The starting design was a 93-residue minibinder set against an acetolactate synthase 3 regulatory subunit domain protein from Chromatiales. All structures and binding effects described here came from computation, and none was measured.

Target sequence: MNHTLRMTIQKVEGAIIRLLGLIERRGFSVTGMNAHADEAAQRVEITVHVNSSGRSIETLAKQIEKLYDVHSVACLTAAEPRPVLKESVAC

Starting design: GKIENELNILAGGVRANVYLKVDKGKQFFSFGMGPEDEAEENVEEVTIEELKKKLEEIEKKLPSPEYQFLVELLKAFYRIFKRKVRRYAKAHQ

Folding the sequences together gives this model.
């Protein structure tokens, strides 16, 4: 089942690795990530797409909220069944 | 067995995209990077080794703080992908 987490995290060395490590250790597979870093702010806006079978995304979100590096996390309804738009050269 | 991962980064006016797909033993990897304002149509098929070399070159050539964050994200994503491939191979011993 696919889920999307939107987060704001501290822009510090290792924060991304710790975040992604937690997600994977809890049995969620990271399938995609979008990140936006405002140079003036000490924060990163990050969206992570995950896939898992039978695991609670709400439980994962609560665990992520407990990280010192994380300012906020929201679970978005991941309802997009189709890839969109950007066609690349196919192999 | 299918692995599909995509990373999009926007930092310091630069957009980077990594797309990784492994399906039925066939691998397709692509990497694109360029200015934020350009429609990114750079689909360059690369091997995993070529991707690693490109990341090392970016890190060496772009020492500014905004590019350091970009490089950190790319490296973290690359490590996640390599771990998935390792797990997949181990599960199919």
């Amino acid at each position: 089942m696919n889920h999307t987490l939107r987060m704001t995290i501290q822009k510090v060395e290792g924060a991304i690795i710790r975040l992604l490590g937690l997600i994977e250790r809890r049995g969620f597979s990271v399938t995609g990530m979008n990140a936006h870093a405002d140079e003036a702010a000490q924060r990163v806006e990050i969206t992570v797409h995950v896939n898992s079978s039978g695991r609670s995304i709400e439980t994962l979100a609560k665990q992520i909220e407990k990280l010192y590096d994380v300012h906020s996390v929201a679970c978005l309804t991941a309802a997009e069944p189709r890839p969109v738009l950007k066609e690349s050269v196919a192999c | 067995g299918k692995i599909e991962n995509e990373l999009n980064i926007l930092a310091g006016g630069v957009r980077a995209n990594v797309y990784l797909k492994v399906d039925k033993g066939k691998q397709f990897f692509s990497f694109g990077m360029g200015p934020e304002d350009e429609a990114e149509e750079n689909v360059e098929e690369v091997t995993i080794e070529e991707l690693k070399k490109k990341l090392e070159e970016i890190e060496k050539k772009l020492p500014s703080p905004e590019y350091q964050f970009l490089v950190e994200l790319l490296k973290a994503f690359y490590r996640i992908f390599k771990r998935k491939v390792r797990r997949y191979a181990k599960a199919h011993q």

The binder's first strand ran along a target strand, with Glu6, Asn8 and Leu10 making backbone hydrogen bonds to target Thr31, Met33, Ala35 and Ala37. Its second helix lay alongside, placing Phe69 against target Lys11, Ala37 and Val44, Leu73 against target Ile16, and Ile80 against target Leu20 and Glu24. Each variant was made from, and compared with, the best design so far, called the working design.

The first variant was p.Glu4Ala + p.Glu6Leu. Binder Glu4 grazed target Thr31, while Glu6 paired through its backbone with target Thr31 and Met33. Per the model, these substitutions probably did not alter affinity, and they were not kept. The pose shifted: Leu6 retained only the Met33 pairing, and binder Asn5 lost its bond to target Val30. Binder Ala76 gained packing on target Ile16, perhaps offsetting those losses.

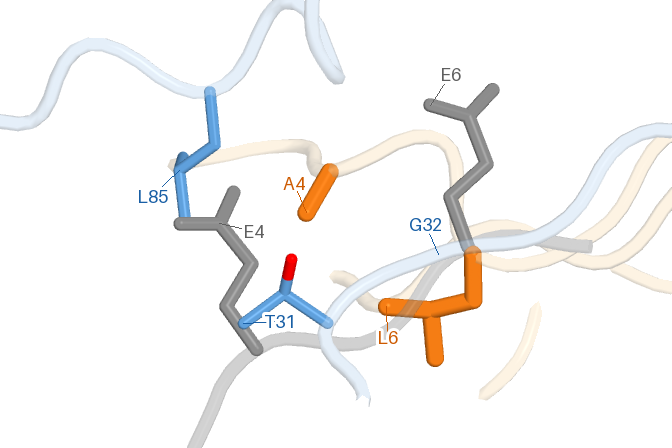
The substitutions p.Glu4Ala + p.Glu6Leu near target Thr31, Gly32 and Leu85, with old side chains gray, new ones orange and target residues blue. These views use one predicted model apiece and draw its polar contacts as dashes; the discussion ignores those that don't recur across predictions.

In p.Leu55Ile + p.Glu66Lys, binder Leu55 of the first helix had no steady target contact, and Glu66 of the second lay against the like-charged target Glu39. With this pair swapped in, the design was predicted to bind more strongly and became the working design. Lys66 formed a salt bridge with Glu39, and in the shifted pose binder Arg83 formed another with target Glu24. Turning repulsion into attraction was the likeliest explanation, although Ile55, still without contacts, was never tested separately.

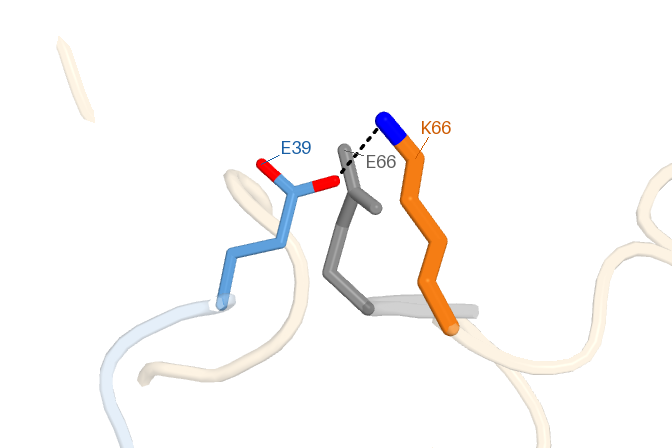
The substitution p.Glu66Lys beside target Glu39.

Next came p.Phe69Val + p.Lys84Tyr. Binder Phe69 rested on target Lys11, Ile16 and Val44, and Lys84 hydrogen-bonded to target Ser29 and the Val30 backbone. Binding was expected to stay level, so the working design stood. Val69 touched target Lys11, Ala37 and Val44, while Tyr84 leaned on Ser29 and kept the Val30 bond. Each replacement apparently did much of its predecessor's job in this pose.

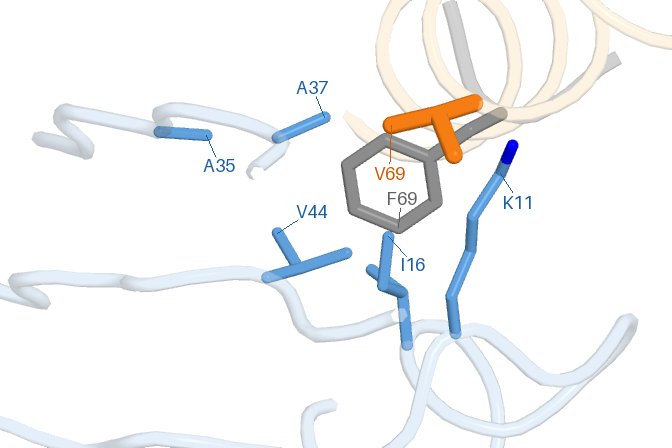
The substitution p.Phe69Val among target Lys11, Ile16, Ala35, Ala37 and Val44.

The substitution p.Glu72Trp concerned a second-helix residue that touched target Glu13, Gly14, Ile16 and Ile17 and bonded to the Gly14 backbone. The model indicated that it probably boosted affinity, and it was carried forward. Trp72 settled on target Lys11, Val12 and Ile16. The pose shifted, bringing binder Phe69 onto target Glu39 and Gln42 and letting binder Gly12 bond to Glu39. A broad indole ring plausibly suited these aliphatic surfaces better than a carboxylate, which is costly to shield from water.

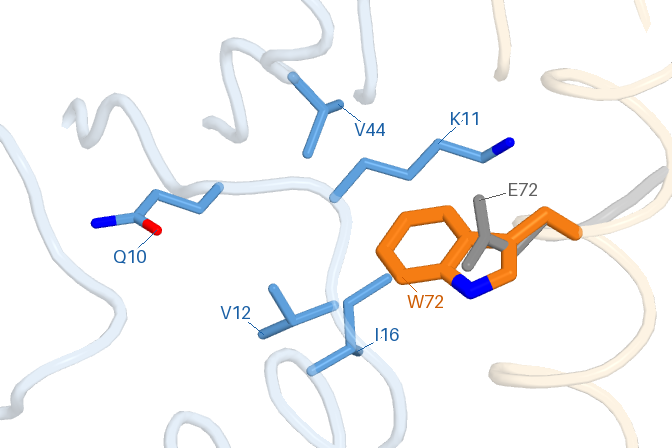
The substitution p.Glu72Trp near target Lys11, Val12, Ile16 and Val44, with the old binder laid onto the new pose.

When p.Phe69Ile was tried, binder Phe69 covered target Lys11, the stretch from Ala37 to Glu39, and Gln42 to Val44. The swap gave a weaker predicted binder and was dropped. Ile69 reached only Lys11 and Ala37. Valine had been tolerated earlier, but that was alongside another substitution and before Trp72 arrived. The new pose seemed to offer a wider patch than a short, branched side chain could cover.

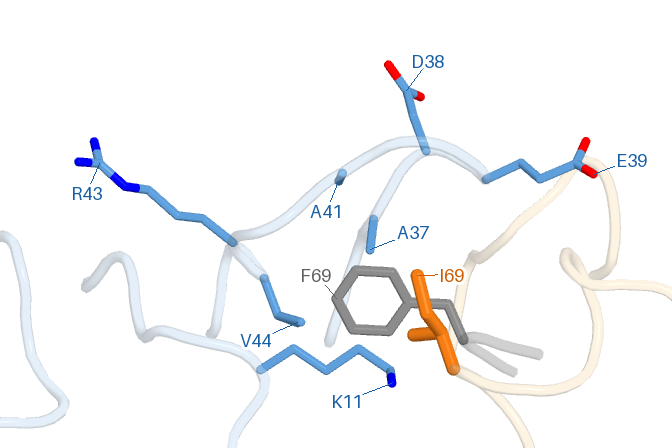
The substitution p.Phe69Ile near target Lys11, Ala37, Asp38, Glu39 and Val44.

The variant p.Glu4Asp + p.Ala11Phe changed both ends of the binder's first strand, where Glu4 brushed target Thr31 and Ala11 brushed target Ala37 and Glu39. Binding was expected to decrease sharply, and neither substitution was kept. Asp4 still brushed Thr31 and Phe11 only skimmed Ala37, but binder Leu10 lost its backbone pairing with Ala37 and its packing on target His36. The bulky ring may have pried that end of the strand away, though Asp4 could not be excluded as a cause.

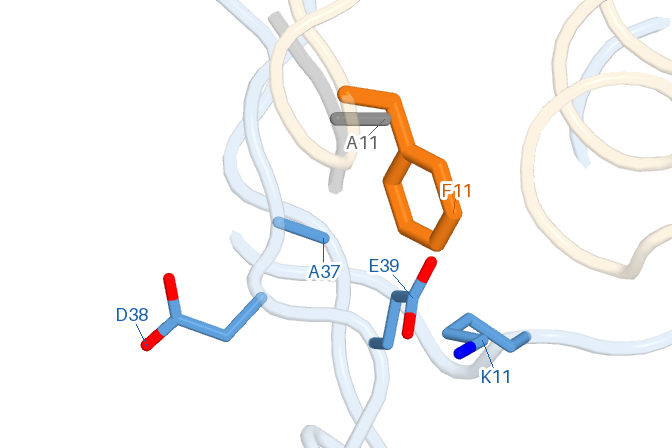
The substitution p.Ala11Phe near target Lys11, Ala37, Asp38 and Glu39.

In p.Phe69His + p.Ile80Leu, binder Phe69 began on its broad patch around target Ala37 and Val44, and Ile80 on target Ile17 and Leu20. According to the model, the pair probably lowered affinity, so it was set aside. His69 hydrogen-bonded to the backbone of target Asp38 and Glu39 but left Gln42, Arg43 and Val44, while Leu80 held only Leu20. The new polar bonds apparently did not repay the packing lost across both sites.

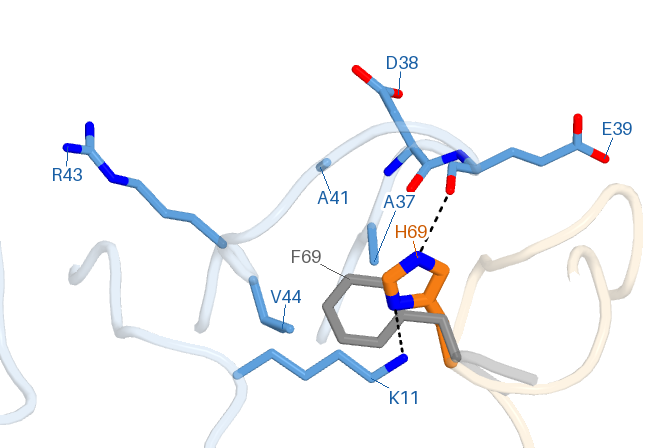
The substitution p.Phe69His near target Lys11, Ala37, Asp38, Glu39 and Val44.

The substitution p.Phe77Ile replaced a ring in the binder's second helix that contacted target Ile16, Leu20 and Met33. The design ended up a weaker binder in the prediction and was not retained. Ile77 touched only Met33, and binder Phe81 lost contact with that methionine. Spanning the space from target helix to target strand probably required phenylalanine's reach as well as its hydrophobicity.

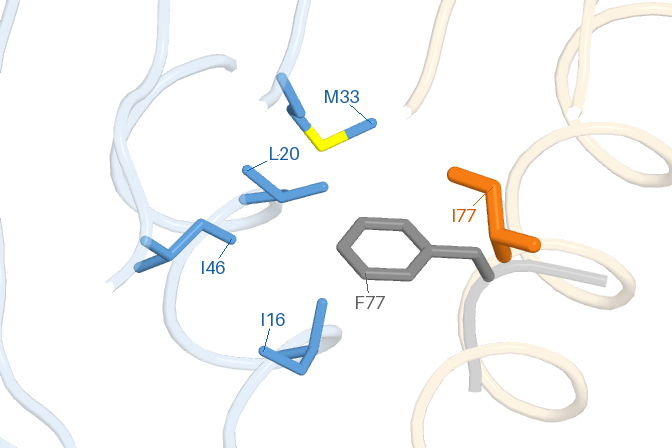
The substitution p.Phe77Ile among target Ile16, Leu20, Met33 and Ile46.

The variant p.Gly32Arg + p.Met33Ile altered the binder's own third strand, where neither residue made steady contact with the target. Binding was expected to increase, and both substitutions entered the working design. The new side chains also stayed off the interface, but binder Phe77 now reached target Ala35. Arginine and isoleucine are both comfortable in strands and may have firmed the fold, although their separate contributions were unknown.

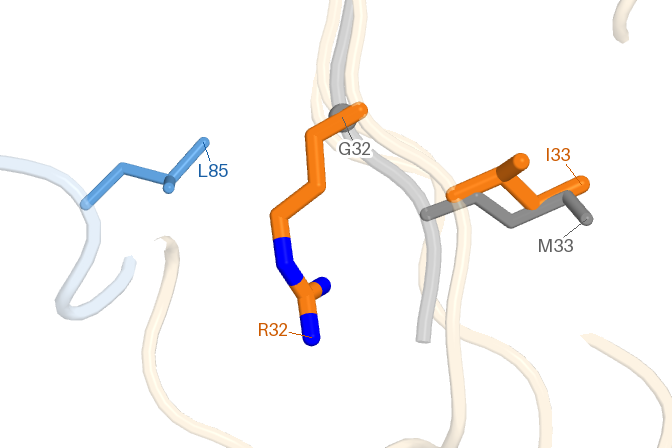
The substitutions p.Gly32Arg + p.Met33Ile, with target Leu85 drawn.

With p.Ile9Ala, the residue replaced lay in the binder's first strand and only grazed target Ala35. The model pointed to a large loss of affinity, and Ile9 stayed. The variant could not be placed reliably on the target. So light a contact hardly explained this; isoleucine more likely supported the strand's shape or its packing within the binder.

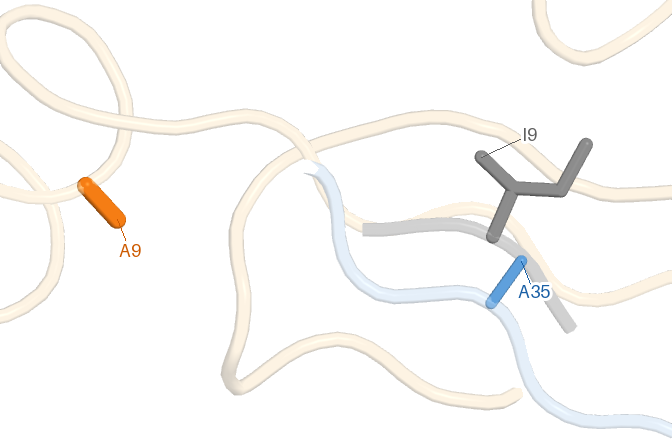
The substitution p.Ile9Ala near target Ala35, with the variant laid onto the earlier design's pose.

At the neighboring position, p.Leu10Asp replaced a binder residue that paired with the backbone of target Ala35 and Ala37 and leaned on target His36. This swap produced a much weaker predicted binder and was discarded. Again, no trustworthy pose emerged. Aspartate has the same backbone groups, but it is a poor strand former and lacks leucine's nonpolar surface, so it may have undermined the pairing.

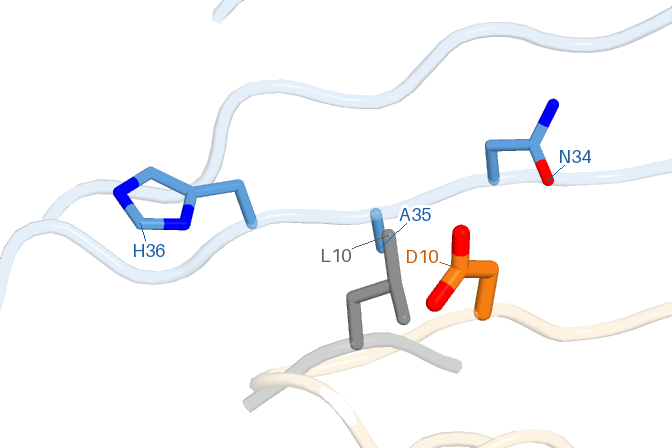
The substitution p.Leu10Asp beside target Asn34, Ala35 and His36.

In p.Ile9Val + p.Glu40Met, binder Ile9 lightly touched target Ala35, and Glu40 sat in a binder loop without steady target contact. Binding was expected to fall steeply, so the working design was unchanged. Val9 still grazed Ala35 and Met40 made no contact, but binder Phe77 lost Ala35. Valine favors strands, so the result hinted that side-chain volume mattered at position 9, with the caveat that Met40 might have contributed.

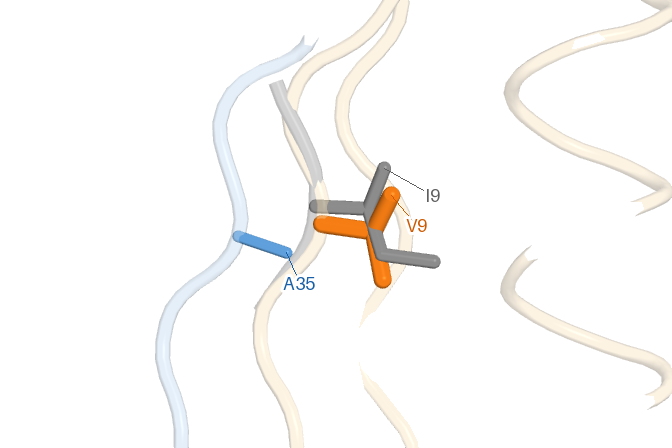
The substitution p.Ile9Val near target Ala35.

The substitution p.Phe69Ile was then tried on the background containing Arg32 and Ile33, with binder Phe69 covering the same broad patch. Per the model, it probably lowered affinity greatly, and it was not adopted. Ile69 again held only target Lys11 and Ala37, and binder Phe77 lost target Ala35. The repeat supported the inference that this pose needed a large ring here.

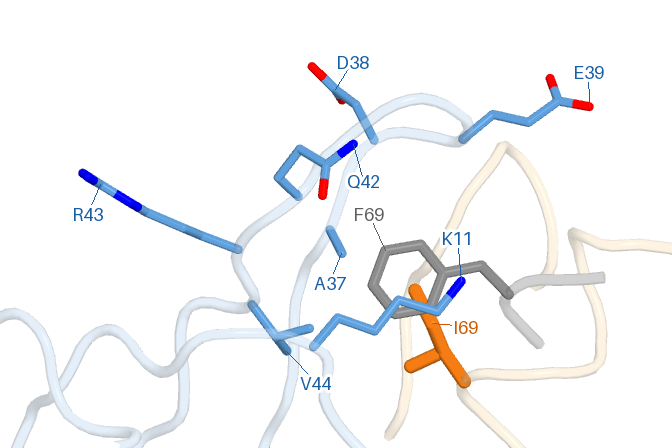
The substitution p.Phe69Ile near target Lys11, Ala37, Glu39, Gln42 and Val44.

The variant p.Trp72Glu restored the starting residue where binder Trp72 lay on target Lys11, Val12 and Ile16. The design ended up a far weaker binder by prediction, so tryptophan remained. Glu72 returned to target Glu13, Gly14, Ile16 and Ile17, and the shifting pose drew binder Phe69 off target Glu39 and Gln42. This suggested that Trp72 both supplied packing and helped position Phe69.

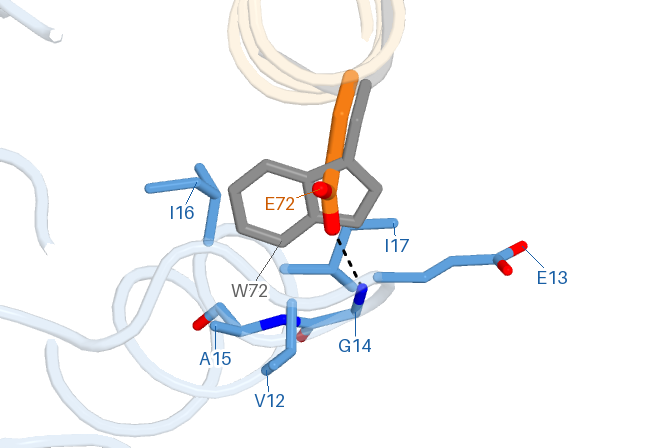
The substitution p.Trp72Glu near target Val12, Glu13, Gly14, Ile16 and Ile17, with the old binder laid onto the new pose.

In p.Leu7Lys + p.Arg83His, binder Leu7 rested on target Met33, and Arg83 skimmed target Ile17, Gly21 and Glu24. Binding was expected to drop markedly, and the pair was rejected. The binder took a different pose in which neither new residue held a steady contact. Putting a charge against methionine was a plausible cause, but shortening the arginine could also have mattered.

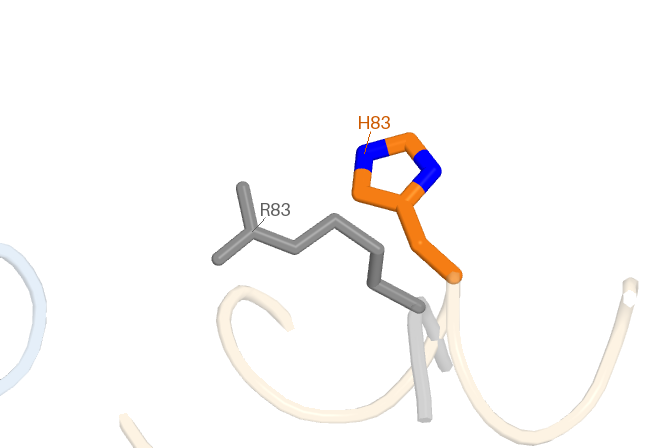
The substitution p.Arg83His, with the old binder laid onto the new pose and no target residue close enough to draw.

The substitution p.Arg15Lys fell in the binder's second strand, at a residue with no steady target contact. The model suggested a large reduction in affinity, and Arg15 was retained. Lys15 made no contact either, yet the pose shifted, parting binder Leu10 from target Ala37 and binder Phe69 from target Glu39. The contacts did not reveal why a change that preserved charge had this effect.

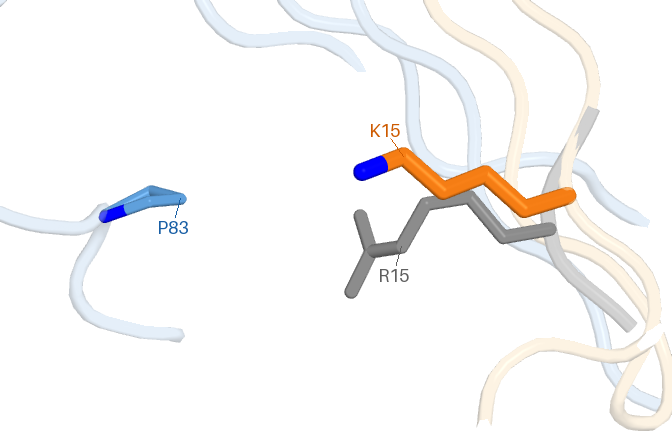
The substitution p.Arg15Lys, with target Pro83 drawn.

With p.Ala11Ser, the binder residue in question lightly touched target Ala37 and Glu39. The variant was predicted to bind just like the working design and was not taken up. Ser11 hydrogen-bonded to Glu39, while binder Arg79 lost a salt bridge to target Glu13 and binder Phe69 left target Arg43. A small side chain seemed to fit, but its added bond brought no net benefit.

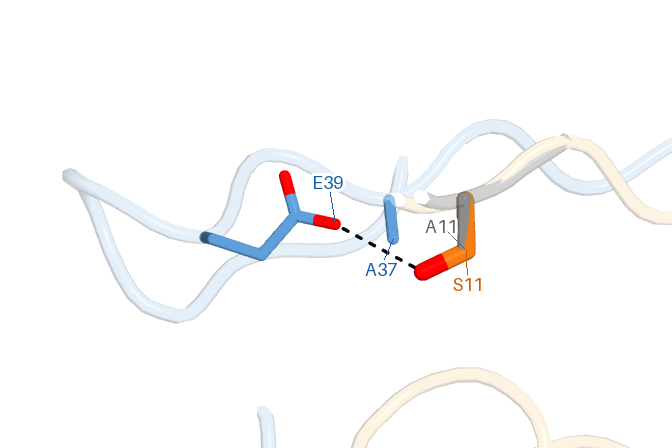
The substitution p.Ala11Ser beside target Ala37 and Glu39.

The substitution p.Ile80Pro changed a residue of the binder's second helix that lay against target Ile17 and Leu20. Binding was expected to decrease, so isoleucine stayed. Pro80 touched only Leu20, as Leu80 had. Losing Ile17 was a likely cost, and proline, which cannot donate a backbone hydrogen bond, may also have strained the helix.

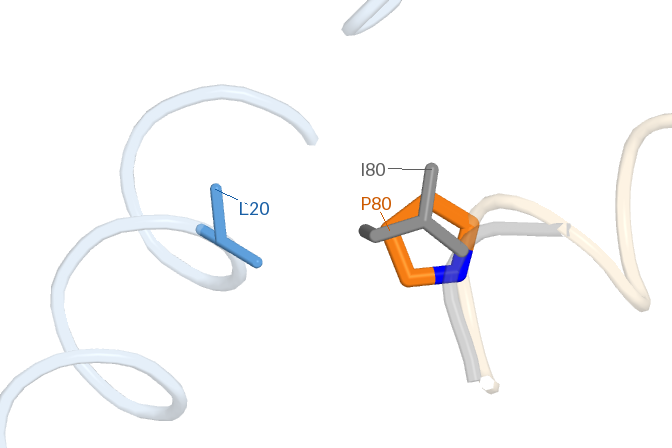
The substitution p.Ile80Pro near target Leu20, with the old binder laid onto the new pose.

In p.Gln68Ala, the residue replaced sat beside binder Phe69 and had no steady target contact. Per the model, the substitution probably raised affinity, and it joined the working design. Ala68 made no contact, and binder Gly12 and Leu73 lost theirs with target Glu39 and Ala35, respectively. The contacts therefore did not explain the gain, though alanine's preference for helices may have helped.

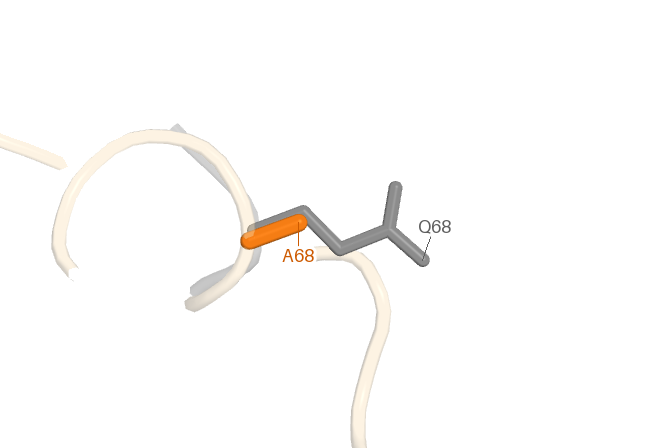
The substitution p.Gln68Ala, with no target residue close enough to draw.

That variant was the best overall, carrying p.Gly32Arg + p.Met33Ile + p.Leu55Ile + p.Glu66Lys + p.Gln68Ala + p.Glu72Trp. It was predicted to bind far better than the starting design, with a confidently modelled interface.

Final design: GKIENELNILAGGVRANVYLKVDKGKQFFSFRIGPEDEAEENVEEVTIEELKKKIEEIEKKLPSPKYAFLVWLLKAFYRIFKRKVRRYAKAHQ

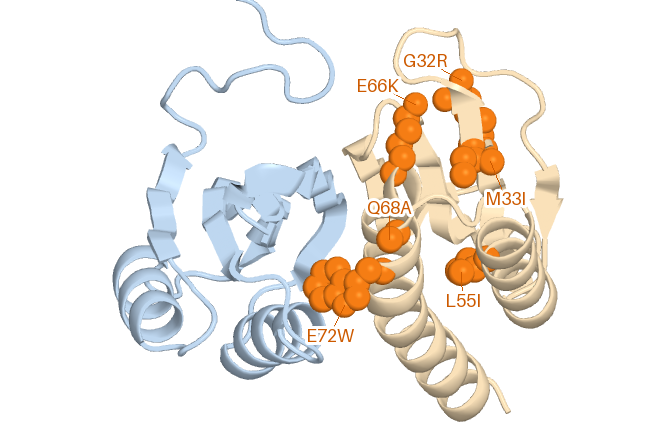
The final complex, with the target pale blue, the binder pale orange and side chains that differ from the start shown as orange spheres.

For this target, the predictions favored a binder strand paired with the target backbone from Thr31 to Ala37, through binder positions 6, 8 and 10. That strand did best with leucine at 7 against target Met33, isoleucine at 9, leucine at 10 against target His36, and a small residue at 11. On the binder helix they favored large aromatic side chains: Phe69 across the patch around target Ala37 and Val44, Trp72 on target Lys11, Val12 and Ile16, and Phe77 between target Leu20 and Met33. Binder Ile80 extended this nonpolar face over target Ile17 and Leu20.

Positive charge appeared to suit the acidic edges. Binder Lys84 and Arg87 formed salt bridges with target Glu24 in the final model, although the bridge from binder Lys66 to target Glu39 was no longer a steady feature. The predictions argued against shrinking the aromatic residues in this pose, putting acid at binder position 10 or 72, and placing proline at 80. Less certainly, they disfavored acid at 66, charge at 7 and bulk at 11. Binder residues with little or no target contact also mattered, with the model preferring to keep Ile9, Arg15, Ala68 and the Arg32 and Ile33 pair.